# Shaping a minibinder against a HigA family antidote protein

The target was the addiction module antidote protein, HigA family, from the Terrabacteria group.

Target sequence: MNIMANIRRFHPGMYIKETLEAMEMTAREFSARTGIYERTLSAIINGNEDITFDIAYKLSLYFYNSVNYWTNLQNQYNLYTYEIESEKEL

Starting minibinder sequence: MKKLKDMSKKEQREYLREIRESIGKLSVDEMEEIIKDLAEMIGPEEISYIMELLKIGVPDAPPEEYLREALNSLIIDILRSLR

Modelled complex:
Amino acid sequence: MNIMANIRRFHPGMYIKETLEAMEMTAREFSARTGIYERTLSAIINGNEDITFDIAYKLSLYFYNSVNYWTNLQNQYNLYTYEIESEKEL
Amino acid sequence: MKKLKDMSKKEQREYLREIRESIGKLSVDEMEEIIKDLAEMIGPEEISYIMELLKIGVPDAPPEEYLREALNSLIIDILRSLR
């Protein structure tokens, strides 16, 4: 309940990490299946890099979902992060 | 086909991974049937988490896309609990 109060705080890379764990798939295998470079994938999973449109397209092919799914998650995370950082600066 | 609840944990994991791998080939009716079975396996907090994720990811998606995202989220959540 409280842990789900603000889903926006989670970088969308966490969902990718959870999928790899659930499927017992290595990052190398996922990279091969999606065409996402392994270093880029690692950065996204660790929350250090945004999901770009190119990456979102490749993810959508694996997940059978839309590019918008990934860009929506990324945009909401970025907006949430901006809101938090702006509050600290005040 | 064997009922999901009558499967061992190992059988459930194998079944769920197979469904995940074929998720793009499932019809709306097939997804609805599987979603009903899987939703009985999780509690209200997990359902709430998945619904919040869907509101962000697929706020205006057509029914088929919404169901596929719901099914994928259910599968991943259950697989993580079966580890």
């Amino acid at each position: 309940m409280n842990i789900m109060a603000n889903i926006r705080r989670f970088h969308p890379g966490m969902y990718i990490k959870e999928t790899l764990e659930a499927m017992e798939m290595t990052a190398r295998e996922f990279s091969a299946r999606t065409g996402i470079y392994e270093r880029t994938l690692s950065a996204i999973i660790n929350g250090n890099e945004d999901i770009t449109f190119d990456i979102a397209y490749k993810l959508s092919l694996y997940f059978y979902n839309s590019v918008n799914y990934w860009t929506n998650l990324q945009n909401q995370y970025n907006l949430y992060t901006y809101e938090i950082e702006s509050e600290k600066e005040l | 086909m064997k009922k999901l609840k009558d499967m061992s944990k190992k059988e459930q994991r194998e079944y769920l991974r197979e469904i995940r791998e074929s998720i793009g080939k499932l019809s709306v009716d097939e997804m609805e049937e599987i979603i009903k079975d899987l939703a009985e396996m999780i509690g209200p907090e997990e359902i709430s988490y998945i619904m919040e994720l869907l509101k962000i990811g697929v706020p205006d998606a057509p029914p088929e896309e919404y169901l596929r995202e719901a099914l994928n989220s259910l599968i991943i959540d259950i697989l993580r609990s079966l580890r």

Every structure and every verdict on binding below came from prediction, and none was measured.

## Helix 1 and the face of helix 4

The first mutant combined p.Arg17Phe, p.Tyr49Val and p.Glu65Ile, and it was a poorer predicted binder than the starting design. Binder Arg17, on helix 1, had formed a salt bridge with target Glu24 and a hydrogen bond to the backbone of target Ala22. Phenylalanine could make neither and kept only the contact with target Met23. Binder Val49 hardly reached target Ile7, and Ile65 gave up a hydrogen bond to target Ser66. Any of these losses could have mattered. The starting design remained the template, the best design so far and the basis of the next mutant.

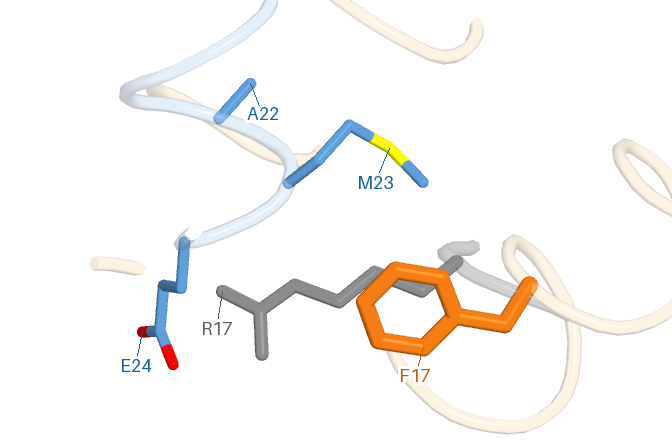
The p.Arg17Phe site, with the old side chain in gray, the new one in orange, and target Ala22, Met23 and Glu24 in blue. In every panel, a dashed line is a polar contact in that particular model; some don't hold up in repeat predictions, and the text doesn't count them.

Together, p.Arg68Val and p.Leu79Trp were predicted to be deleterious. On helix 4, binder Val68 still lay against target Tyr64 and also met Asn65, while Trp79 rested on target Met23 instead of Ala22. Binder Arg17 lost its backbone hydrogen bond and its packing in the same area, suggesting that the bulky indole competed with it for space. The template was unchanged.

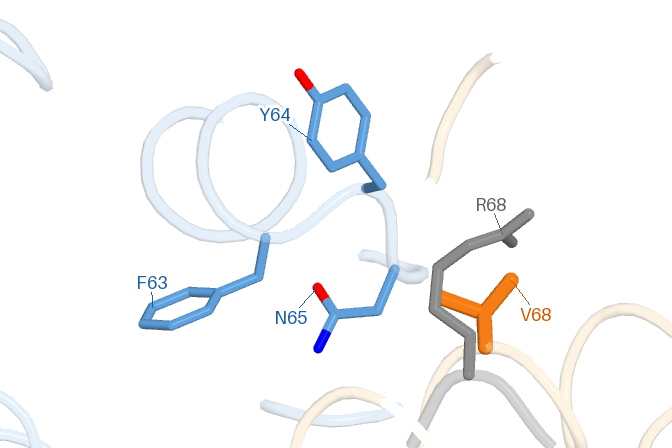
The p.Arg68Val site beside target Phe63, Tyr64 and Asn65.

The mutant with p.Pro59Arg and p.Arg83Met was predicted to bind more tightly. Binder position 59 only grazed target Asn72 with either residue. At the binder's C terminus, Arg83 had scarcely reached target Glu21, whereas methionine settled against target Glu21, Ala22 and Glu24. A flexible nonpolar chain can cover both an alanine and the carbon stems of glutamates, which may explain the gain, although neither mutation was tested alone. Both entered the template.

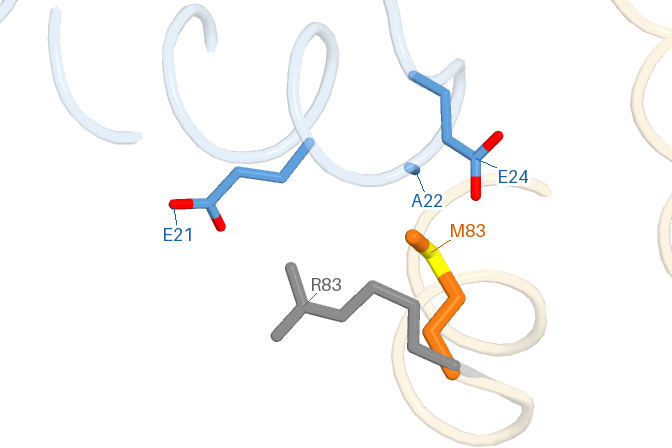
The p.Arg83Met site with target Glu21, Ala22 and Glu24.

Combining p.Tyr49Phe, p.Glu65Gln and p.Leu79Gln was expected to reduce affinity greatly. No reliable binding arrangement emerged, so only the old contacts could be examined. Binder Tyr49 had touched target Ile3 and Ile7, Glu65 had hydrogen-bonded to target Ser66, and Leu79 had covered target Ala22. A polar amide may have suited that alanine poorly, but the cause could not be isolated. The mutant was dropped.

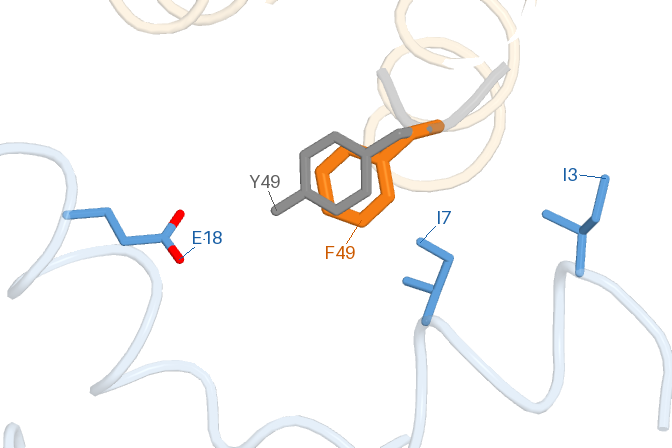
The p.Tyr49Phe site near target Ile3, Ile7 and Glu18.

## The end of helix 3 and the polar contacts of helices 1 and 4

The pair p.Met41His and p.Val58Ser was predicted to be beneficial. Binder position 41, on helix 2, had no lasting contact with the target before or after. Binder Val58 had leaned on target Tyr69, which serine only brushed, and binder Met83 drew away from target Ala22 and Glu24. The contacts therefore did not explain the improvement. Both mutations were carried into the template.

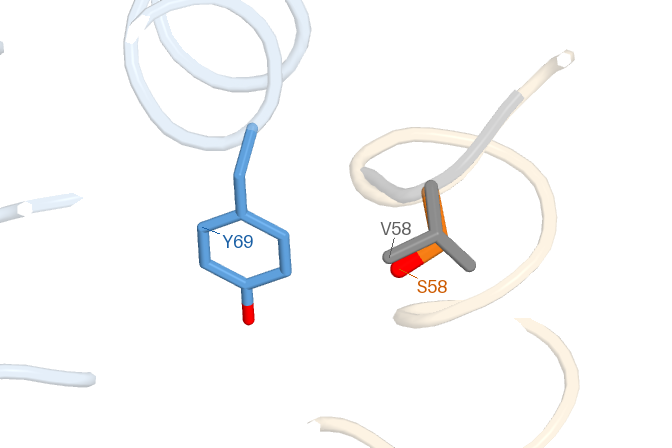
The p.Val58Ser site next to target Tyr69.

With p.Arg17Leu and p.Glu21Tyr, the binder was predicted to bind more weakly. Both new side chains touched target Met23, but the salt bridges from binder Arg17 to target Glu24 and from binder Glu21 to target Arg33 were gone. Binder Arg13 took over the links to target Glu24 and the Ala22 backbone, apparently without making up the loss. This part of the target seemed to favor complementary charges around its methionine, and the template kept them.

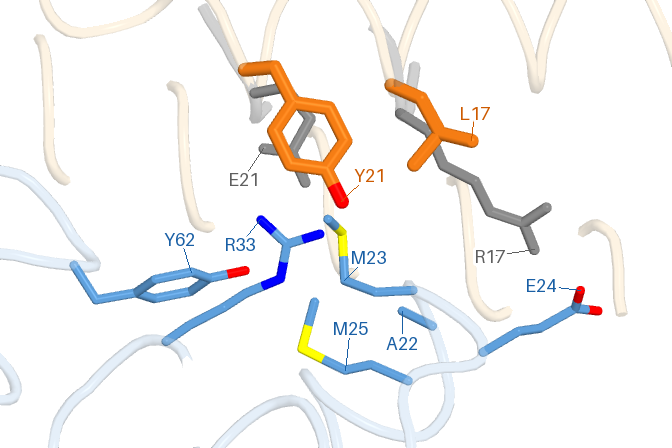
The p.Arg17Leu and p.Glu21Tyr sites with target Ala22, Met23, Glu24, Met25, Arg33 and Tyr62.

The mutant carrying p.Ser58Arg and p.Glu65Val was a much poorer predicted binder. Binder Arg58 only skimmed target Asn68, and Val65 could not keep the hydrogen bond to target Ser66. Packing along helix 3 also changed: binder Leu53 left target Leu73, and binder Ile56 exchanged target Gln76 for Tyr69. A long side chain at position 58 may have disturbed the seating of that helix, though this mutant could not separate the two mutations. Neither was kept.

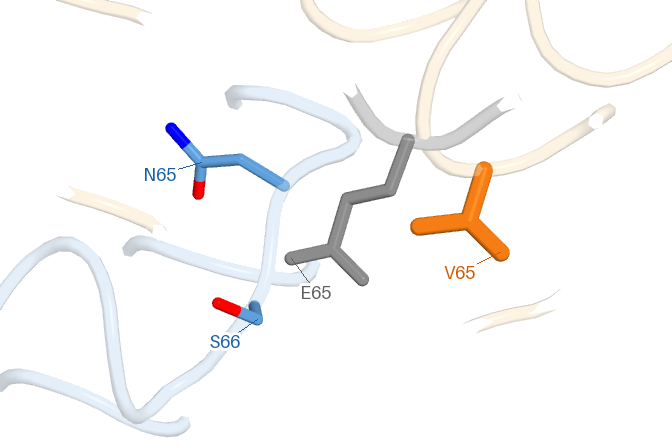
The p.Glu65Val site beside target Asn65 and Ser66.

Introducing p.Glu21Met, p.Glu52Asp and p.Ser58Ile was predicted to be strongly deleterious. Binder Met21 stayed on target Met23 but lacked the charge to pair with target Arg33. Binder Asp52 still met target Ile7, and Ile58 regained packing against target Tyr69, while binder Tyr49 lost target Met4. The missing salt bridge and the extra bulk at position 58 were both plausible causes. Restoring a hydrophobic contact had not been enough, and the template stood.

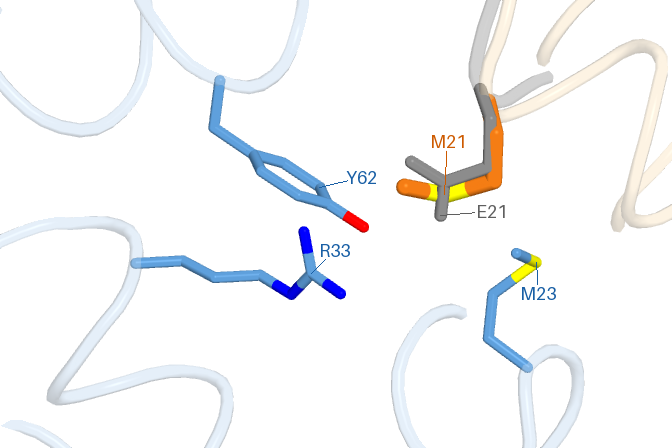
The p.Glu21Met site with target Met23, Arg33 and Tyr62.

The set p.Ile23Val, p.Arg59Leu and p.Glu69Leu was expected to reduce affinity. Binder Val23 preserved the contact with target Tyr64, and position 59 stayed peripheral. Binder Glu69 had hydrogen-bonded to target Tyr15, Asn65 and Tyr69, whereas leucine merely rested against the latter two. The backbone bond from binder Gly57 to target Asn72 also disappeared. Covering polar groups without offering them a partner may have been costly. These mutations were set aside.

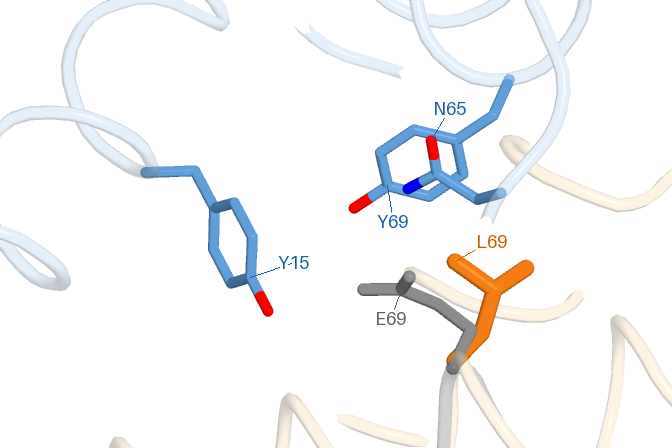
The p.Glu69Leu site among target Tyr15, Asn65 and Tyr69.

A mutant with p.Glu45Asp and p.Glu65Pro was predicted to bind far more weakly. Binder position 45 had no persistent target contact in either form. Pro65 lost the bond to target Ser66, and the binder shifted on the target, taking its Tyr49 and Glu52 off target Ile7. Proline restricts the backbone and lacks an amide hydrogen, so it may have altered how helix 4 sat. The template was retained.

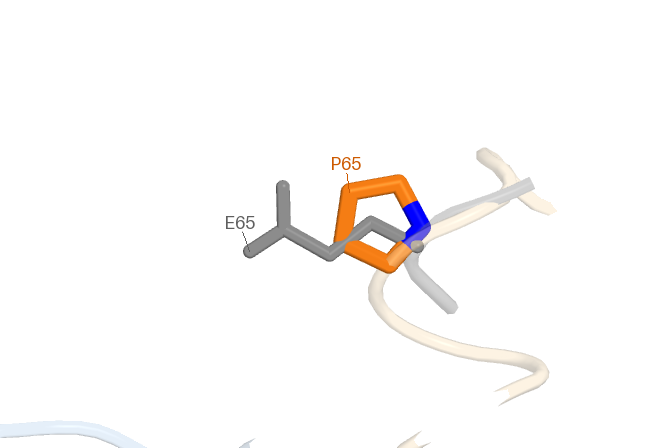
The p.Glu65Pro site, with the old binder laid onto the new pose and no target residue close enough to be drawn.

## The glycine sites and the rim of the interface

Together, p.Gly24Met, p.Ile56Ser and p.Asn72Leu gave a much poorer predicted binder, which could not be placed on the target with confidence. In the template, binder Ile56 lay against target Ile7, Leu73 and Gln76, a largely nonpolar patch that serine would cover poorly. Binder Asn72 had hydrogen-bonded to target Tyr15, which a leucine side chain cannot do, and binder Gly24 had just reached target Tyr64. Each mutation offered a possible explanation, and none was adopted.

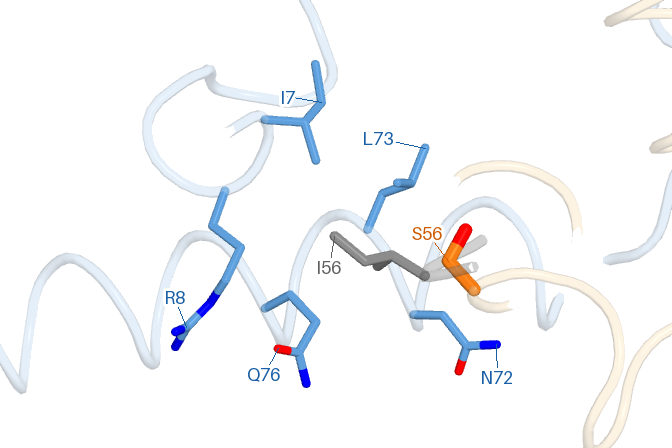
The p.Ile56Ser site, with the mutant laid onto the template's pose, near target Ile7, Arg8, Asn72, Leu73 and Gln76.

The combination of p.Gly24Lys and p.Glu52Ser was expected to reduce affinity sharply, and it too yielded no dependable complex. Binder Glu52 had lain against target Ile7, which a short serine might not reach. Two mutants had now fared badly with a long side chain in place of binder Gly24, hinting at limited room near target Tyr64, although both carried other mutations. The template stayed as it was.

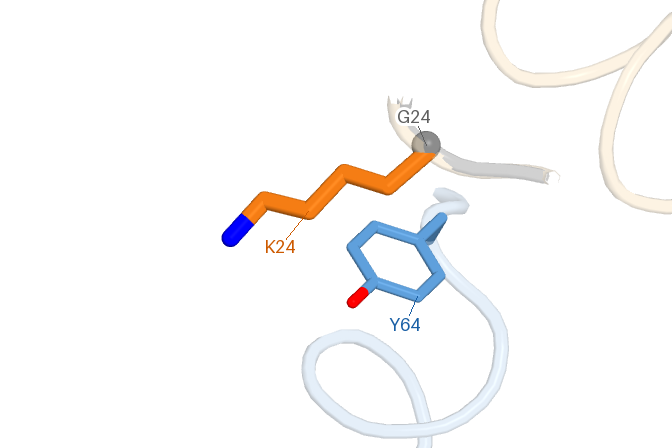
The p.Gly24Lys site, with the mutant laid onto the template's pose, beside target Tyr64.

For p.Gly57Asp with p.Arg80Gln, the prediction was strongly deleterious, and the binding arrangement was left uncertain. Binder Arg80 had formed salt bridges with target Glu18 and Glu21, which neutral glutamine could not reproduce. The backbone of binder Gly57 had hydrogen-bonded to target Asn72, and adding a side chain may have hindered that close approach. Either change could have been responsible, and both were discarded.

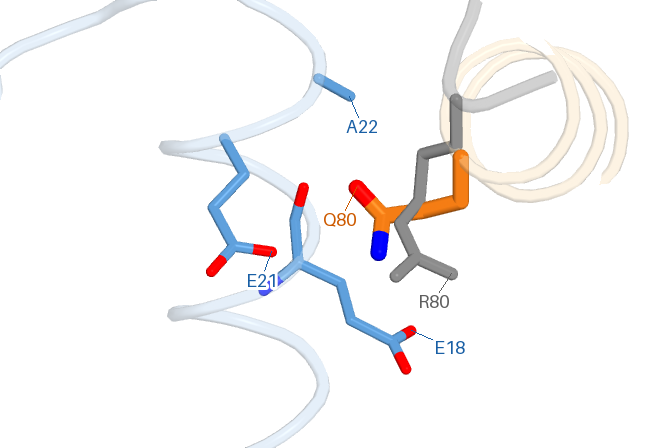
The p.Arg80Gln site with target Glu18, Glu21 and Ala22.

The pair p.Glu45Gln and p.Glu65Val was predicted to be neutral, so the template did not change. Binder Gln45 made only a glancing contact with target Asn2, and Val65 traded the hydrogen bond to target Ser66 for packing against target Asn65. That bond thus appeared dispensable. The same valine had accompanied p.Ser58Arg in a much poorer predicted binder, which now pointed toward Arg58 as the likelier cause there, unless Gln45 was compensating here.

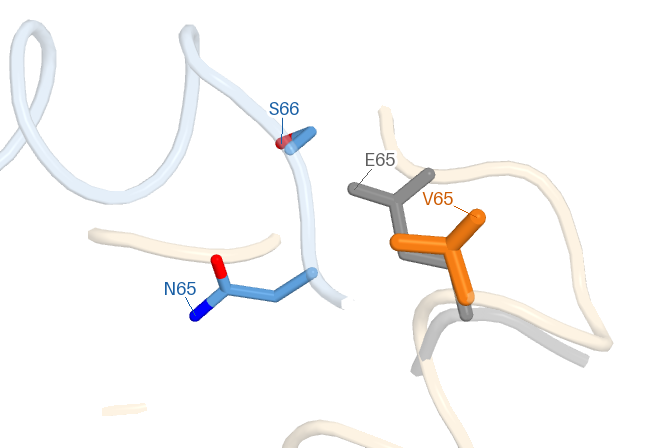
The p.Glu65Val site with target Asn65 and Ser66.

## Around the target helix that carries Glu18 and Ala22

With p.Leu79Asn and p.Met83Leu, the design was predicted to bind much more weakly. Binder Asn79 still touched target Ala22, but now presented a polar amide to its methyl group. Binder Leu83 contacted target Glu24 instead of Glu21, and binder Arg17 lost its hydrogen bond to target Ala22 along with its packing on Met23 and Glu24. As in the Trp79 mutant, changes near the binder's C terminus seemed to unsettle Arg17. Neither mutation went forward.

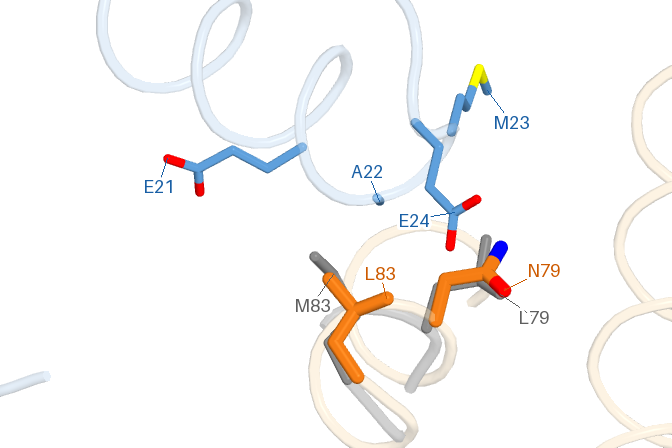
The p.Met83Leu and p.Leu79Asn sites along target Glu21, Ala22, Met23 and Glu24.

The set p.Tyr49Arg, p.Leu53Ile and p.Glu69Ser was expected to enhance affinity. Binder Tyr49 had touched target Met4 and Ile7 and hydrogen-bonded to target Glu18, and arginine replaced these contacts with a salt bridge to that glutamate. Binder Ile53 kept target Tyr15 and met Ile7 in place of Leu73. Binder Ser69 stayed against target Tyr69 but gave up the glutamate's hydrogen bonds, so those were evidently not essential. On helix 1, binder Arg20 and the backbone of Glu21 gained contacts with target Tyr64. The new charge pair and the repacking may both have helped, and all three mutations joined the template.

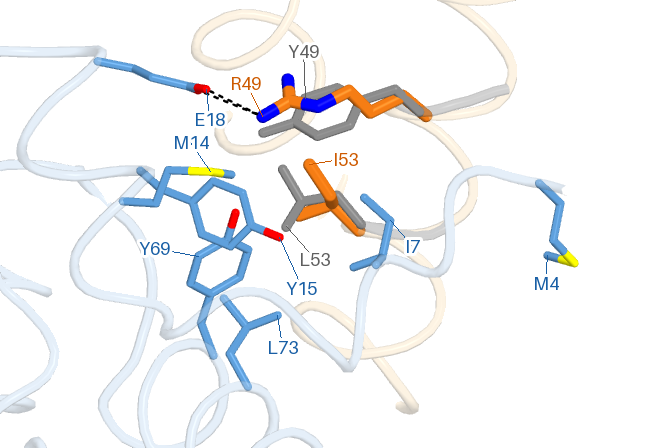
The p.Leu53Ile and p.Tyr49Arg sites with target Met4, Ile7, Met14, Tyr15, Glu18, Tyr69 and Leu73.

Introducing p.Arg20Trp and p.Ile76Trp produced a far poorer predicted binder. Binder Trp20 still lay on target Met23 and Tyr62, but lost the hydrogen bond to the Tyr62 backbone and the contact with target Tyr64. Binder Ile76 had fitted against target Glu18, Thr19, Ala22 and Met23, whereas tryptophan kept only Thr19 and reached Phe63. The rings were probably too large for this closely fitted region, and the template was kept.

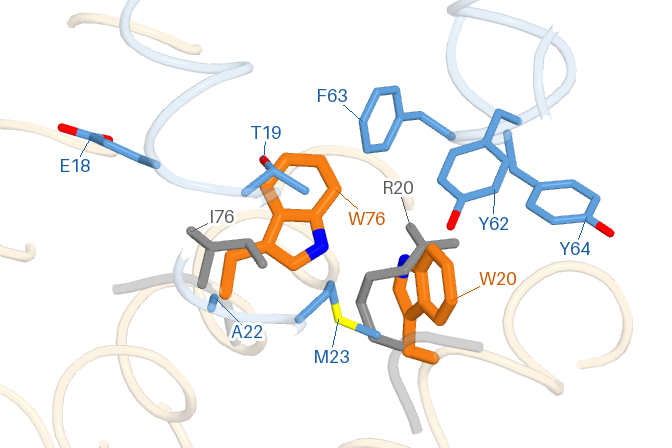
The p.Ile76Trp and p.Arg20Trp sites with target Glu18, Thr19, Ala22, Met23, Tyr62, Phe63 and Tyr64.

The mutant bearing p.Arg17Met and p.Ile23Ala was predicted to bind far more weakly and was not retained. Like phenylalanine and leucine before it, binder Met17 touched only target Met23, and binder Arg13 again stepped in at target Ala22 and Glu24. Binder Ala23 still met target Tyr64 with a smaller surface, while binder Arg20 lost that tyrosine and Ile53 lost target Tyr15. The loss of Arg17 and the thinner packing may both have contributed.

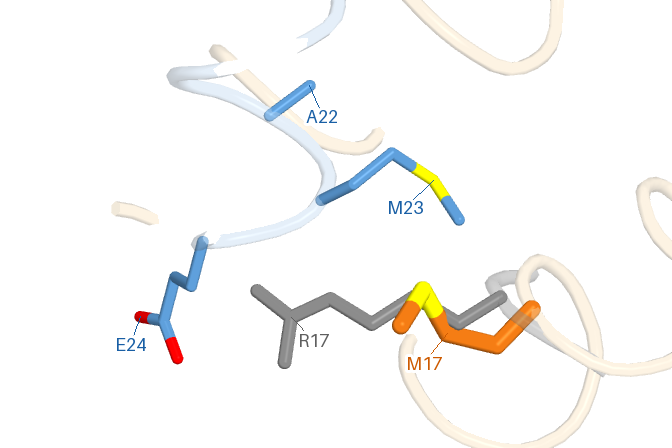
The p.Arg17Met site facing target Ala22, Met23 and Glu24.

## The interface as a whole

The best design carried p.Met41His, p.Tyr49Arg, p.Leu53Ile, p.Val58Ser, p.Pro59Arg, p.Glu69Ser and p.Arg83Met. It was a far better predicted binder than the starting design, and its interface was modelled with confidence.

Final minibinder sequence: MKKLKDMSKKEQREYLREIRESIGKLSVDEMEEIIKDLAEHIGPEEISRIMEILKIGSRDAPPEEYLRSALNSLIIDILRSLM

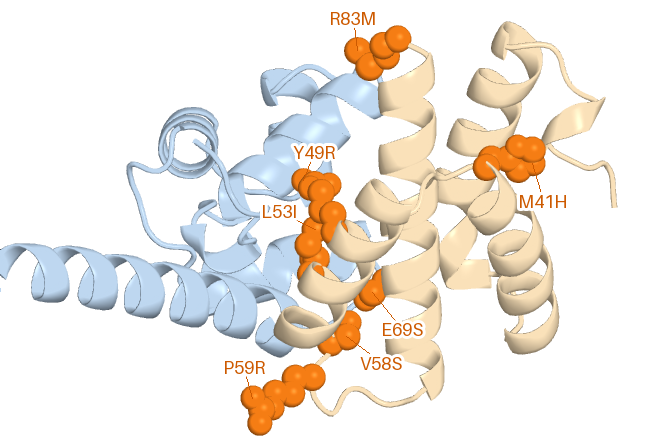
The whole final complex, with the target in pale blue, the binder in pale orange and the side chains that differ from the start as orange spheres.

Because every mutant carried several mutations, the preferences at single positions remained inferences. The predictions favored medium-sized aliphatic side chains at the main packing sites: binder Ile76 and Leu79 around target Ala22, binder Ile23 on target Tyr64, and binder Ile53 and Ile56 over target Ile7, Tyr15 and Leu73.

Around these they favored matched charges, with binder Arg17 facing target Glu24, binder Glu21 facing target Arg33, binder Arg49 facing target Glu18, and binder Arg80 facing target Glu18 and Glu21. Binder Arg20 and Arg68 added hydrogen bonds to the target backbone at Tyr62 and Tyr64. Small residues were preferred at binder positions 24, 57, 58 and 69, and methionine at 83, while position 65 could accept valine.

The predictions argued against replacing the charged residues of helix 1 with nonpolar ones, putting tryptophan at binder positions 20, 76 or 79, and making positions 56 or 79 polar. They also disfavored mutants with proline at 65, or with added bulk at 58 or at the two glycines.